# A nanobody against a STAS domain

The target was a STAS domain-containing protein from Micromonosporaceae. The site was a largely helical surface with adjoining loops, and the binder was a nanobody.

Target sequence: MSAVQVEVTGELDLATAPALLEQVRTTLAGRPDAIVLDLTGVTFCDSSGINALVDAHTLAGAGGTTLRVTNPQRITRRALEITGVLPLLTGA

Starting nanobody: QVQLQESGGGLVQAGGSLRLSCAASGNLSSIDFMGWYRQAPGKEREFVAGILYSYTVYADSVKGRFTISRDNAKNTVYLQMNSLKPEDTAVYYCAAFDFEDMTDYWGQGTQVTVSS

The predicted pose of the binder on its target:
């Protein structure tokens, strides 16, 4: 019945992916209608980071929660675009 | 430092099939994404399909008809295109992304032409 905003900061990579997924899992316990990951503070995102975002989207969707991202900065946006996942994660 | 070579394009009748290949060479240690884009004359280049680890993603226009796969031993990505339509006519480009320096790499493209 509601959307939950989650601020994500720093690097999204192999070392930080578990913490992101745990935060998403914790947020899903509230059974929100949507989760919006605000990527304004994300300074780096590699293949493990993108994989974590896709896993989070899948995990949320399995329980009926829509997961979206907003505000990917230039480098992160480029990585999401080239890998084809930006439309999936932004709902476009 | 990464070279991509597409092959497998050609002329095919509507309803037919083609299999595109993209062989990668060079320093592939940071290349975790490979995929396919296409560009028809006068149009923007558009995403077709991609593979990142075991995750695959497809453009809506090709879901159910195209399948992407990877042979890691050969550093080669394939695009199996079934049920081809005239609107699939385009130059198909292989793409790779190096996450260490955030650089995209592109092949020279291979023409696919689907006739009625």
């Amino acid at each position: 019945m509601s959307a939950v905003q989650v601020e994500v900061t720093g690097e999204l990579d192999l070392a930080t992916a578990p913490a992101l997924l745990e935060q998403v899992r914790t947020t899903l316990a509230g059974r929100p209608d949507a989760i919006v990951l605000d990527l304004t503070g994300v300074t780096f995102c590699d293949s493990s980071g993108i994989n974590a975002l896709v896993d989070a989207h899948t995990l949320a969707g399995a329980g009926g929660t829509t997961l979206r991202v907003t505000n990917p900065q230039r480098i992160t946006r480029r990585a999401l675009e080239i890998t084809g996942v930006l439309p999936l994660l932004t709902g476009a | 430092q990464v070279q991509l070579q597409e092959s497998g394009g050609g002329l095919v009748q509507a309803g037919g099939s083609l299999r595109l290949s993209c062989a990668a060479s060079g320093n592939l240690s940071s290349i975790d994404f490979m995929g396919w884009y296409r560009q028809a004359p006068g149009k923007e280049r558009e995403f077709v399909a991609g593979i990142l680890y075991s995750y695959t993603v497809y453009a809506d226009s090709v879901k159910g008809r195209f399948t992407i796969s990877r042979d890691n031993a050969k550093n080669t990505v394939y695009l199996q295109m079934n049920s081809l339509k005239p609107e699939d006519t385009a130059v198909y480009y292989c793409a790779a992304f190096d996450f260490e320096d955030m650089t995209d790499y592109w092949g020279q493209g291979t023409q696919v032409t689907v006739s009625s």

Residues are numbered sequentially along each chain, not by an antibody scheme. All structures and outcomes were computed, with each effect inferred by comparing predicted interfaces, not measured. Each variant was made from the baseline, the best design so far.

## CDR3 and the target helices

The first variant changed Phe99 to Leu and Met102 to Trp. Phe99 had rested on target Asp46, Ser47 and Ile50, and Met102 on target Phe44 and Ile75. Together, the edits produced a large loss in predicted binding. No reliable pose emerged, so neither could be singled out.

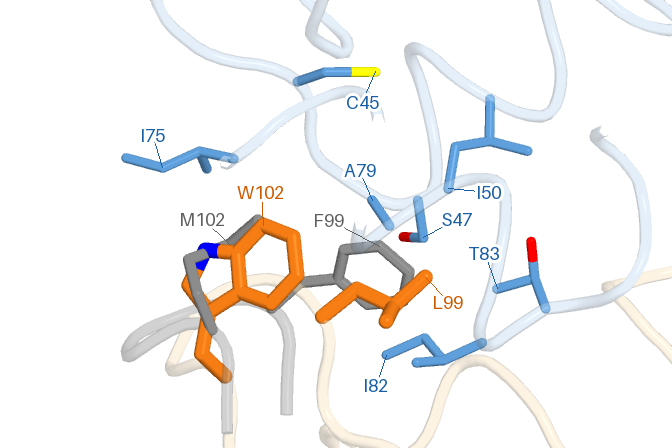
Phe99 to Leu and Met102 to Trp near target Ser47, Ile50 and Ile75, with old side chains gray, new ones orange and target residues blue. Each close-up shows one of several predicted models, with close polar atoms joined by dashes; a bond that most other predictions lack is treated as absent in the text.

Asp104 to Glu altered a residue that formed a salt bridge with target Arg78 and touched target Ile82. The modelled hold was firmer than the baseline's, and the edit was kept. Glu104 preserved both interactions and also packed against Arg78, suggesting that the extra methylene let the acid fit more snugly.

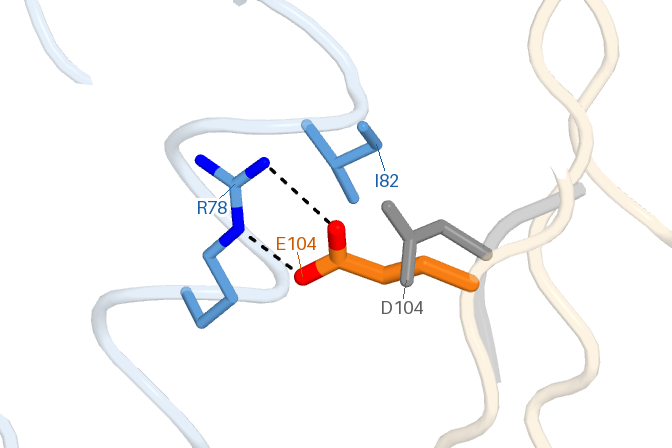
Asp104 to Glu beside target Arg78 and Ile82.

## CDR2 and its CDR1 neighbours

Next came Tyr53 to Asp and Val57 to Asn, at residues lying against target Asn51 and Gly84, respectively. The predicted hold tightened, and both edits were carried forward. Asp53 hydrogen-bonded to Asn51 and Asn57 to the Gly84 backbone. Polar partners probably suited these groups, although the edits were not tested separately.

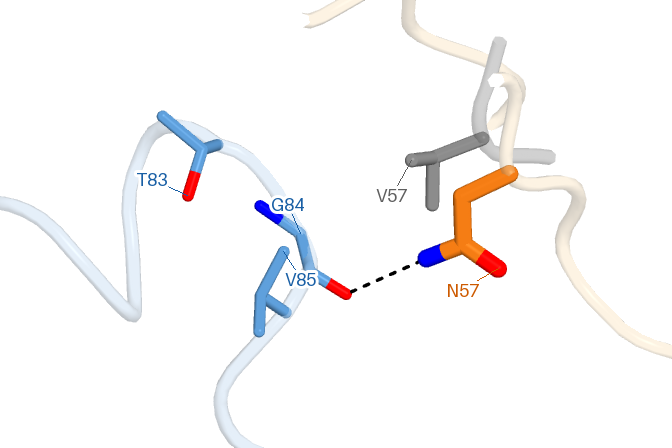
Val57 to Asn beside target Thr83, Gly84 and Val85.

Leu52 to Asn replaced a side chain packed against target Ser47 and Ile50. This variant was predicted to perform worse than the baseline and was dropped. Asn52 made a hydrogen bond to target Asn51, which apparently did not repay the lost nonpolar packing.

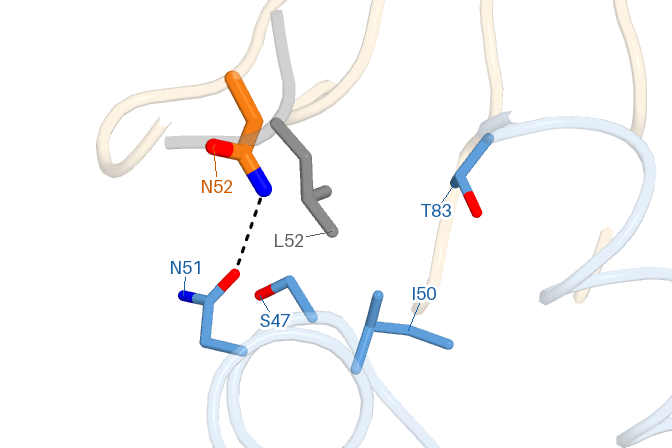
Leu52 to Asn near target Ser47, Ile50 and Asn51.

Phe33 to Leu was paired with Glu104 to Thr. The ring had covered target Ile82 and Thr83, while the acid paired with target Arg78. In the model, this variant seemed to bind far less strongly, and it had no dependable pose. Either the smaller hydrophobe or the missing charge could have been responsible.

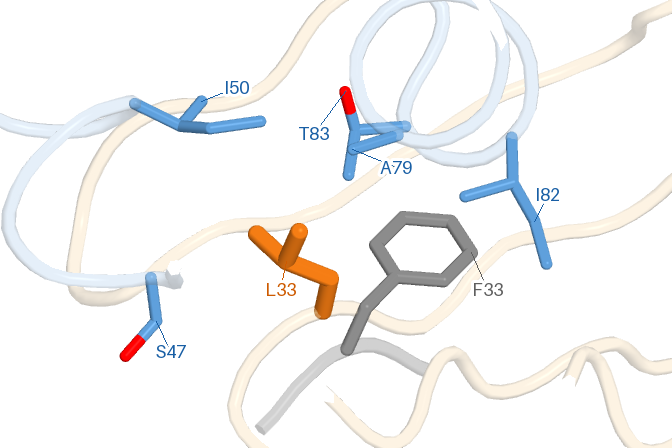
Phe33 to Leu near target Ile50, Ile82 and Thr83.

Asp32 to Glu came with Tyr55 to Gly. Asp32 had hydrogen-bonded to target Ser47, and Tyr55 had lain over target Val54 and Val85. Next to the baseline, predicted binding was worse. Glu32 kept the hydrogen bond, but Gly55 made no lasting contact and binder Leu52 lost its packing, so reduced hydrophobic cover was the likelier cause.

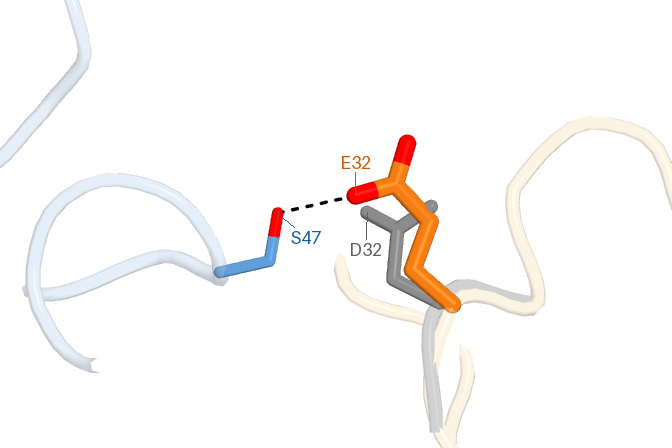
Asp32 to Glu beside target Ser47.

## The aromatic residues and the Ser47 region

Phe97 to Leu and Phe99 to Val removed rings that sat on target Ala79 and Ile82, and on target Asp46, Ser47 and Ile50, respectively. The pair caused a large drop in computed binding. Leu97 retained its partners, whereas Val99 reached only Asp46. Valine was probably too short, though a cost at position 97 could not be excluded.

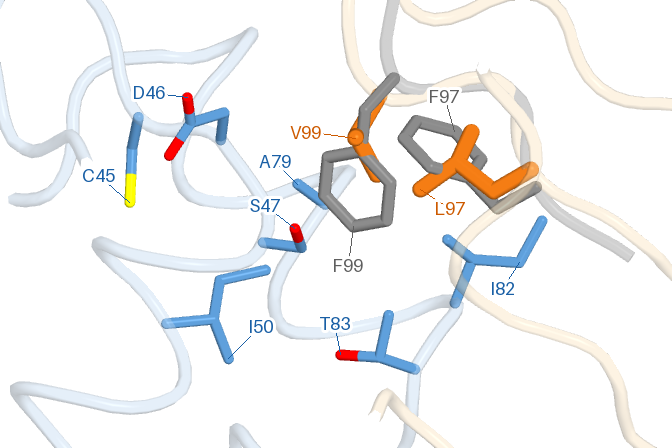
Phe97 to Leu and Phe99 to Val near target Asp46, Ile50, Ala79 and Ile82.

Asp32 to Trp and Leu52 to Gln changed neighbours of target Ser47, with Leu52 also touching target Ile50. The predicted hold was looser than the baseline's. Trp32 leaned on Ser47 without the old hydrogen bond, and Gln52 traded its packing for a hydrogen bond to target Asn51. That resembled the Asn52 result, making position 52 a plausible culprit.

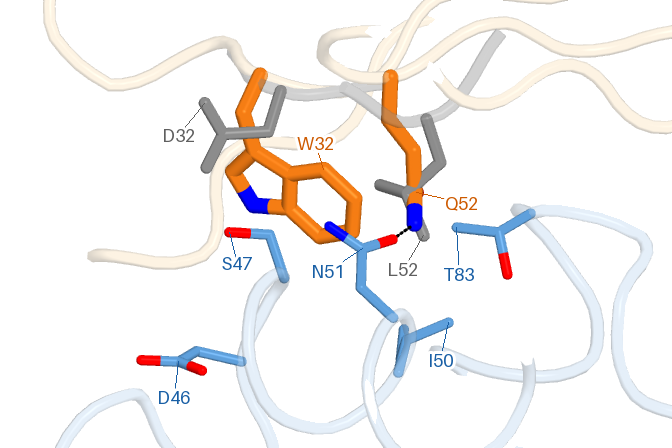
Asp32 to Trp and Leu52 to Gln near target Ser47, Ile50 and Asn51.

Phe33 to Leu returned alongside Leu52 to Glu, at positions covering target Ile82 and Thr83, and target Ser47 and Ile50, respectively. The modelled hold became much looser, with no trustworthy pose. Shrinking a ring while placing a charge beside nonpolar surface may have disrupted the central packing.

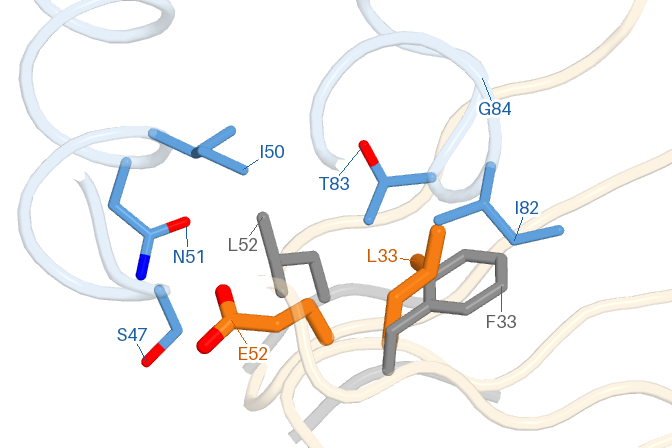
Phe33 to Leu and Leu52 to Glu, laid onto the earlier design's pose, near target Ile50, Ile82 and Thr83.

## CDR2 and the interface margins

Leu52 to Gln was then combined with Asn57 to His. Leu52 had contacted target Ser47 and Ile50, and Asn57 had bonded to the target's Gly84 backbone. The variant was expected to perform worse than the baseline. His57 kept that bond and added packing on target Val85 and Leu88, while Gln52 bonded to target Asn51 and the Ser47 backbone. These gains may have been outweighed by Gln52 leaving Ile50 and binder Tyr55 leaving target Val54.

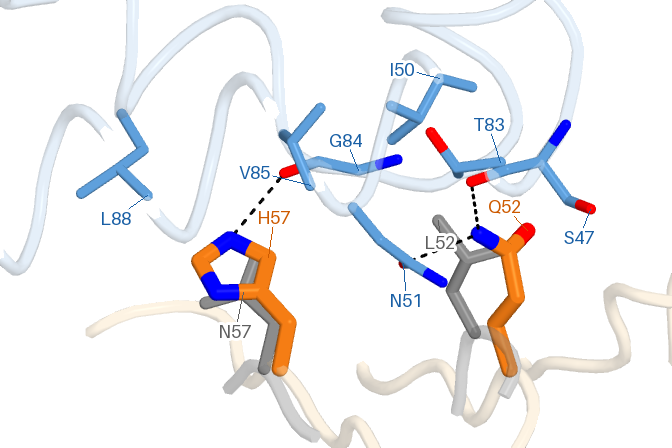
Leu52 to Gln and Asn57 to His near target Ile50, Asn51, Gly84 and Leu88.

Ser30 to Gly and Thr56 to Leu involved residues with no persistent target contact. The variant appeared to bind more strongly in the prediction and became the baseline. Neither new residue made steady contact either, so the contacts did not explain the gain.

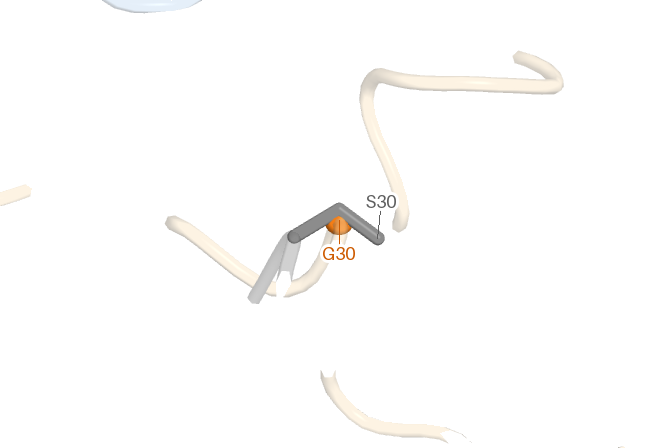
Ser30 to Gly, with no target residue close enough to be drawn.

## Contacts around target Ile82

Phe99 to His and Glu104 to Gln altered the ring on target Asp46, Ser47 and Ile50 and the salt bridge to target Arg78. Predicted binding was far worse than the baseline's, and no convincing pose was found. Both edits roughly preserved shape, hinting that hydrophobicity at 99, charge at 104, or both mattered.

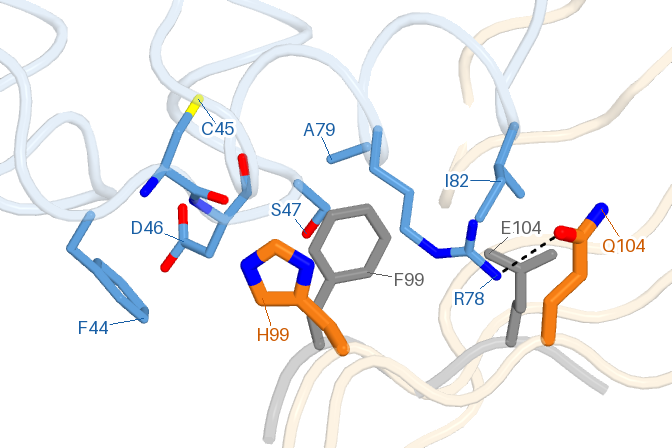
Phe99 to His and Glu104 to Gln near target Asp46, Ser47, Arg78 and Ile82.

Phe33 to Ser and Asn57 to Ser shortened the residues meeting target Ile82 and Thr83, and the target's Gly84 backbone, respectively. They brought a large loss in predicted binding. Ser33 touched only Thr83, and Ser57 lay against Gly84 without the hydrogen bond. Both serines seemed too small to do their predecessors' work.

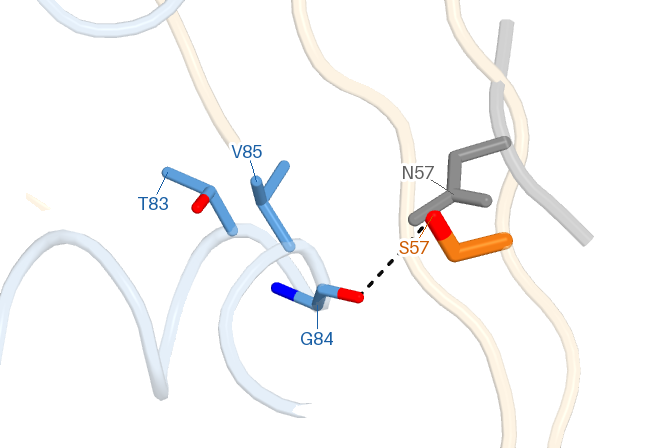
Asn57 to Ser beside target Thr83, Gly84 and Val85.

Phe33 to Thr changed the same ring, this time with Asp53 to Asn, where the acid had bonded to target Ser47 and Asn51. The computed hold was far looser. Thr33 missed target Ile82, Asn53 bonded only to Asn51, and binder Asp32 lost Ser47. Every replacement of Phe33 had accompanied a large loss, implicating the ring, although it was never edited alone.

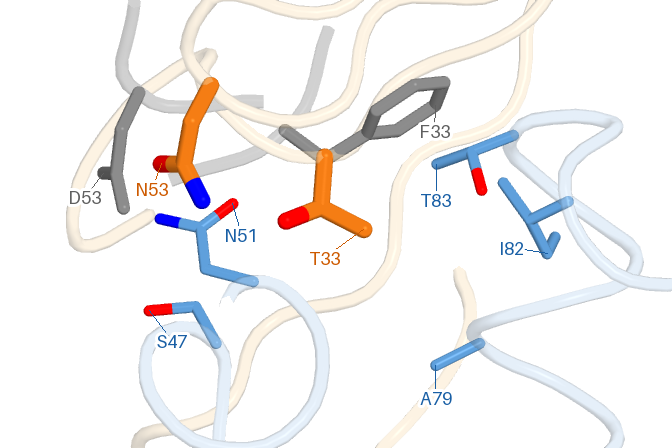
Phe33 to Thr and Asp53 to Asn near target Ser47, Asn51, Ile82 and Thr83.

## CDR1 and CDR2 at target Ser47 and Asn51

Ile31 to Val accompanied Asp32 to His. Ile31 had no stable target contact, while Asp32 packed against and hydrogen-bonded to target Ser47. The predicted hold grew tighter, and both edits were retained. Val31 made no steady contact and His32 kept only the packing. The hydrogen bond therefore seemed dispensable, but the contacts left the gain unexplained.

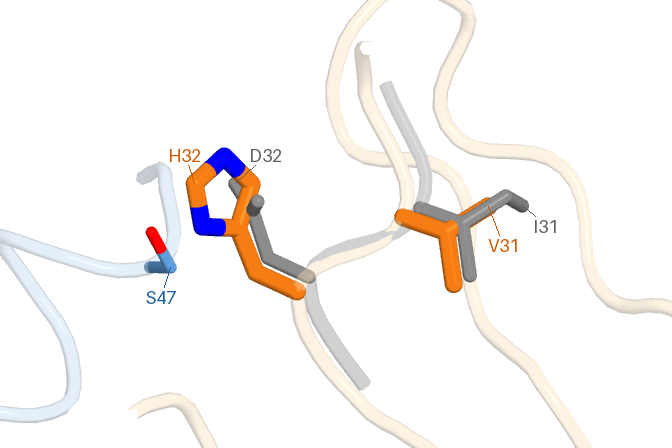
Ile31 to Val and Asp32 to His near target Ser47.

Asp53 to Gly and Tyr55 to Asn replaced the acid bonded to target Ser47 and Asn51 and the ring on target Val54. The variant performed worse than the baseline in the model. Gly53 only grazed Asn51, and Asn55 bonded to Asn51 instead of covering Val54. That new bond probably could not offset what both positions gave up.

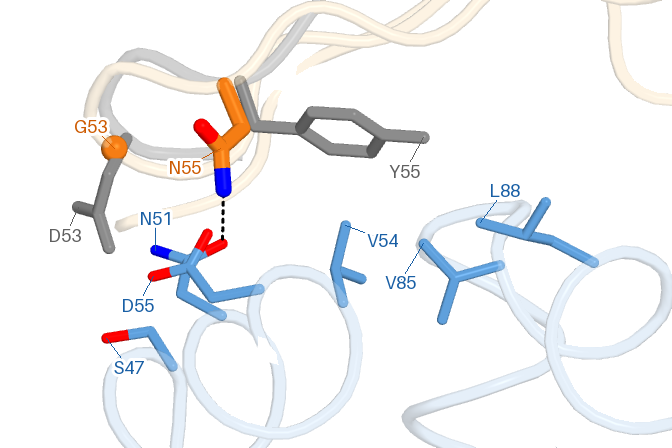
Asp53 to Gly and Tyr55 to Asn near target Ser47, Asn51 and Val54.

Leu52 to Gly removed a side chain now touching target Ser47, Ile50 and Asn51. This variant was predicted to bind far less strongly than the baseline. Gly52 made no lasting contact, and binder Asp53 lost its hydrogen bonds. The leucine may thus have both filled space and positioned its neighbour.

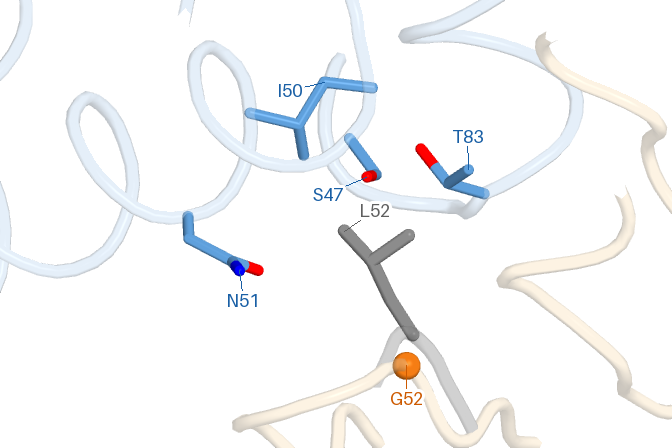
Leu52 to Gly near target Ser47, Ile50 and Asn51.

## What the target wants from a binder

The best design carried Gly30, Val31, His32, Asp53, Leu56, Asn57 and Glu104. Its interface was modelled with confidence, and its predicted binding was far better than the starting nanobody's.

Final nanobody: QVQLQESGGGLVQAGGSLRLSCAASGNLSGVHFMGWYRQAPGKEREFVAGILDSYLNYADSVKGRFTISRDNAKNTVYLQMNSLKPEDTAVYYCAAFDFEDMTEYWGQGTQVTVSS

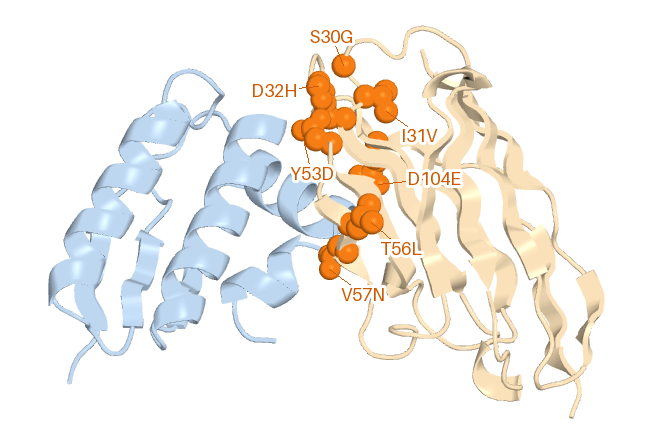
The final complex, with the target pale blue, the binder pale orange and side chains that differ from the start as orange spheres.

The predictions favored a hydrophobic centre: binder Phe33 and Phe97 on target Ile82, binder Leu52 and Phe99 on target Ile50, and binder Tyr55 on target Val54. Framework Tyr37, Phe47 and Trp106 also met the target around Ile82 and Gly84, but were never varied.

Around that centre, they favored binder Glu104 opposite target Arg78, binder Asp53 bonding to target Ser47 and Asn51, and binder Asn57 bonding to the target's Gly84 backbone. Only the glutamate's benefit was isolated.

The predictions argued against polar residues or glycine at binder position 52 and, from combined edits only, against shrinking the binder's interface rings or neutralizing Glu104. New hydrogen bonds did not appear to compensate for uncovering the target's hydrophobic surface.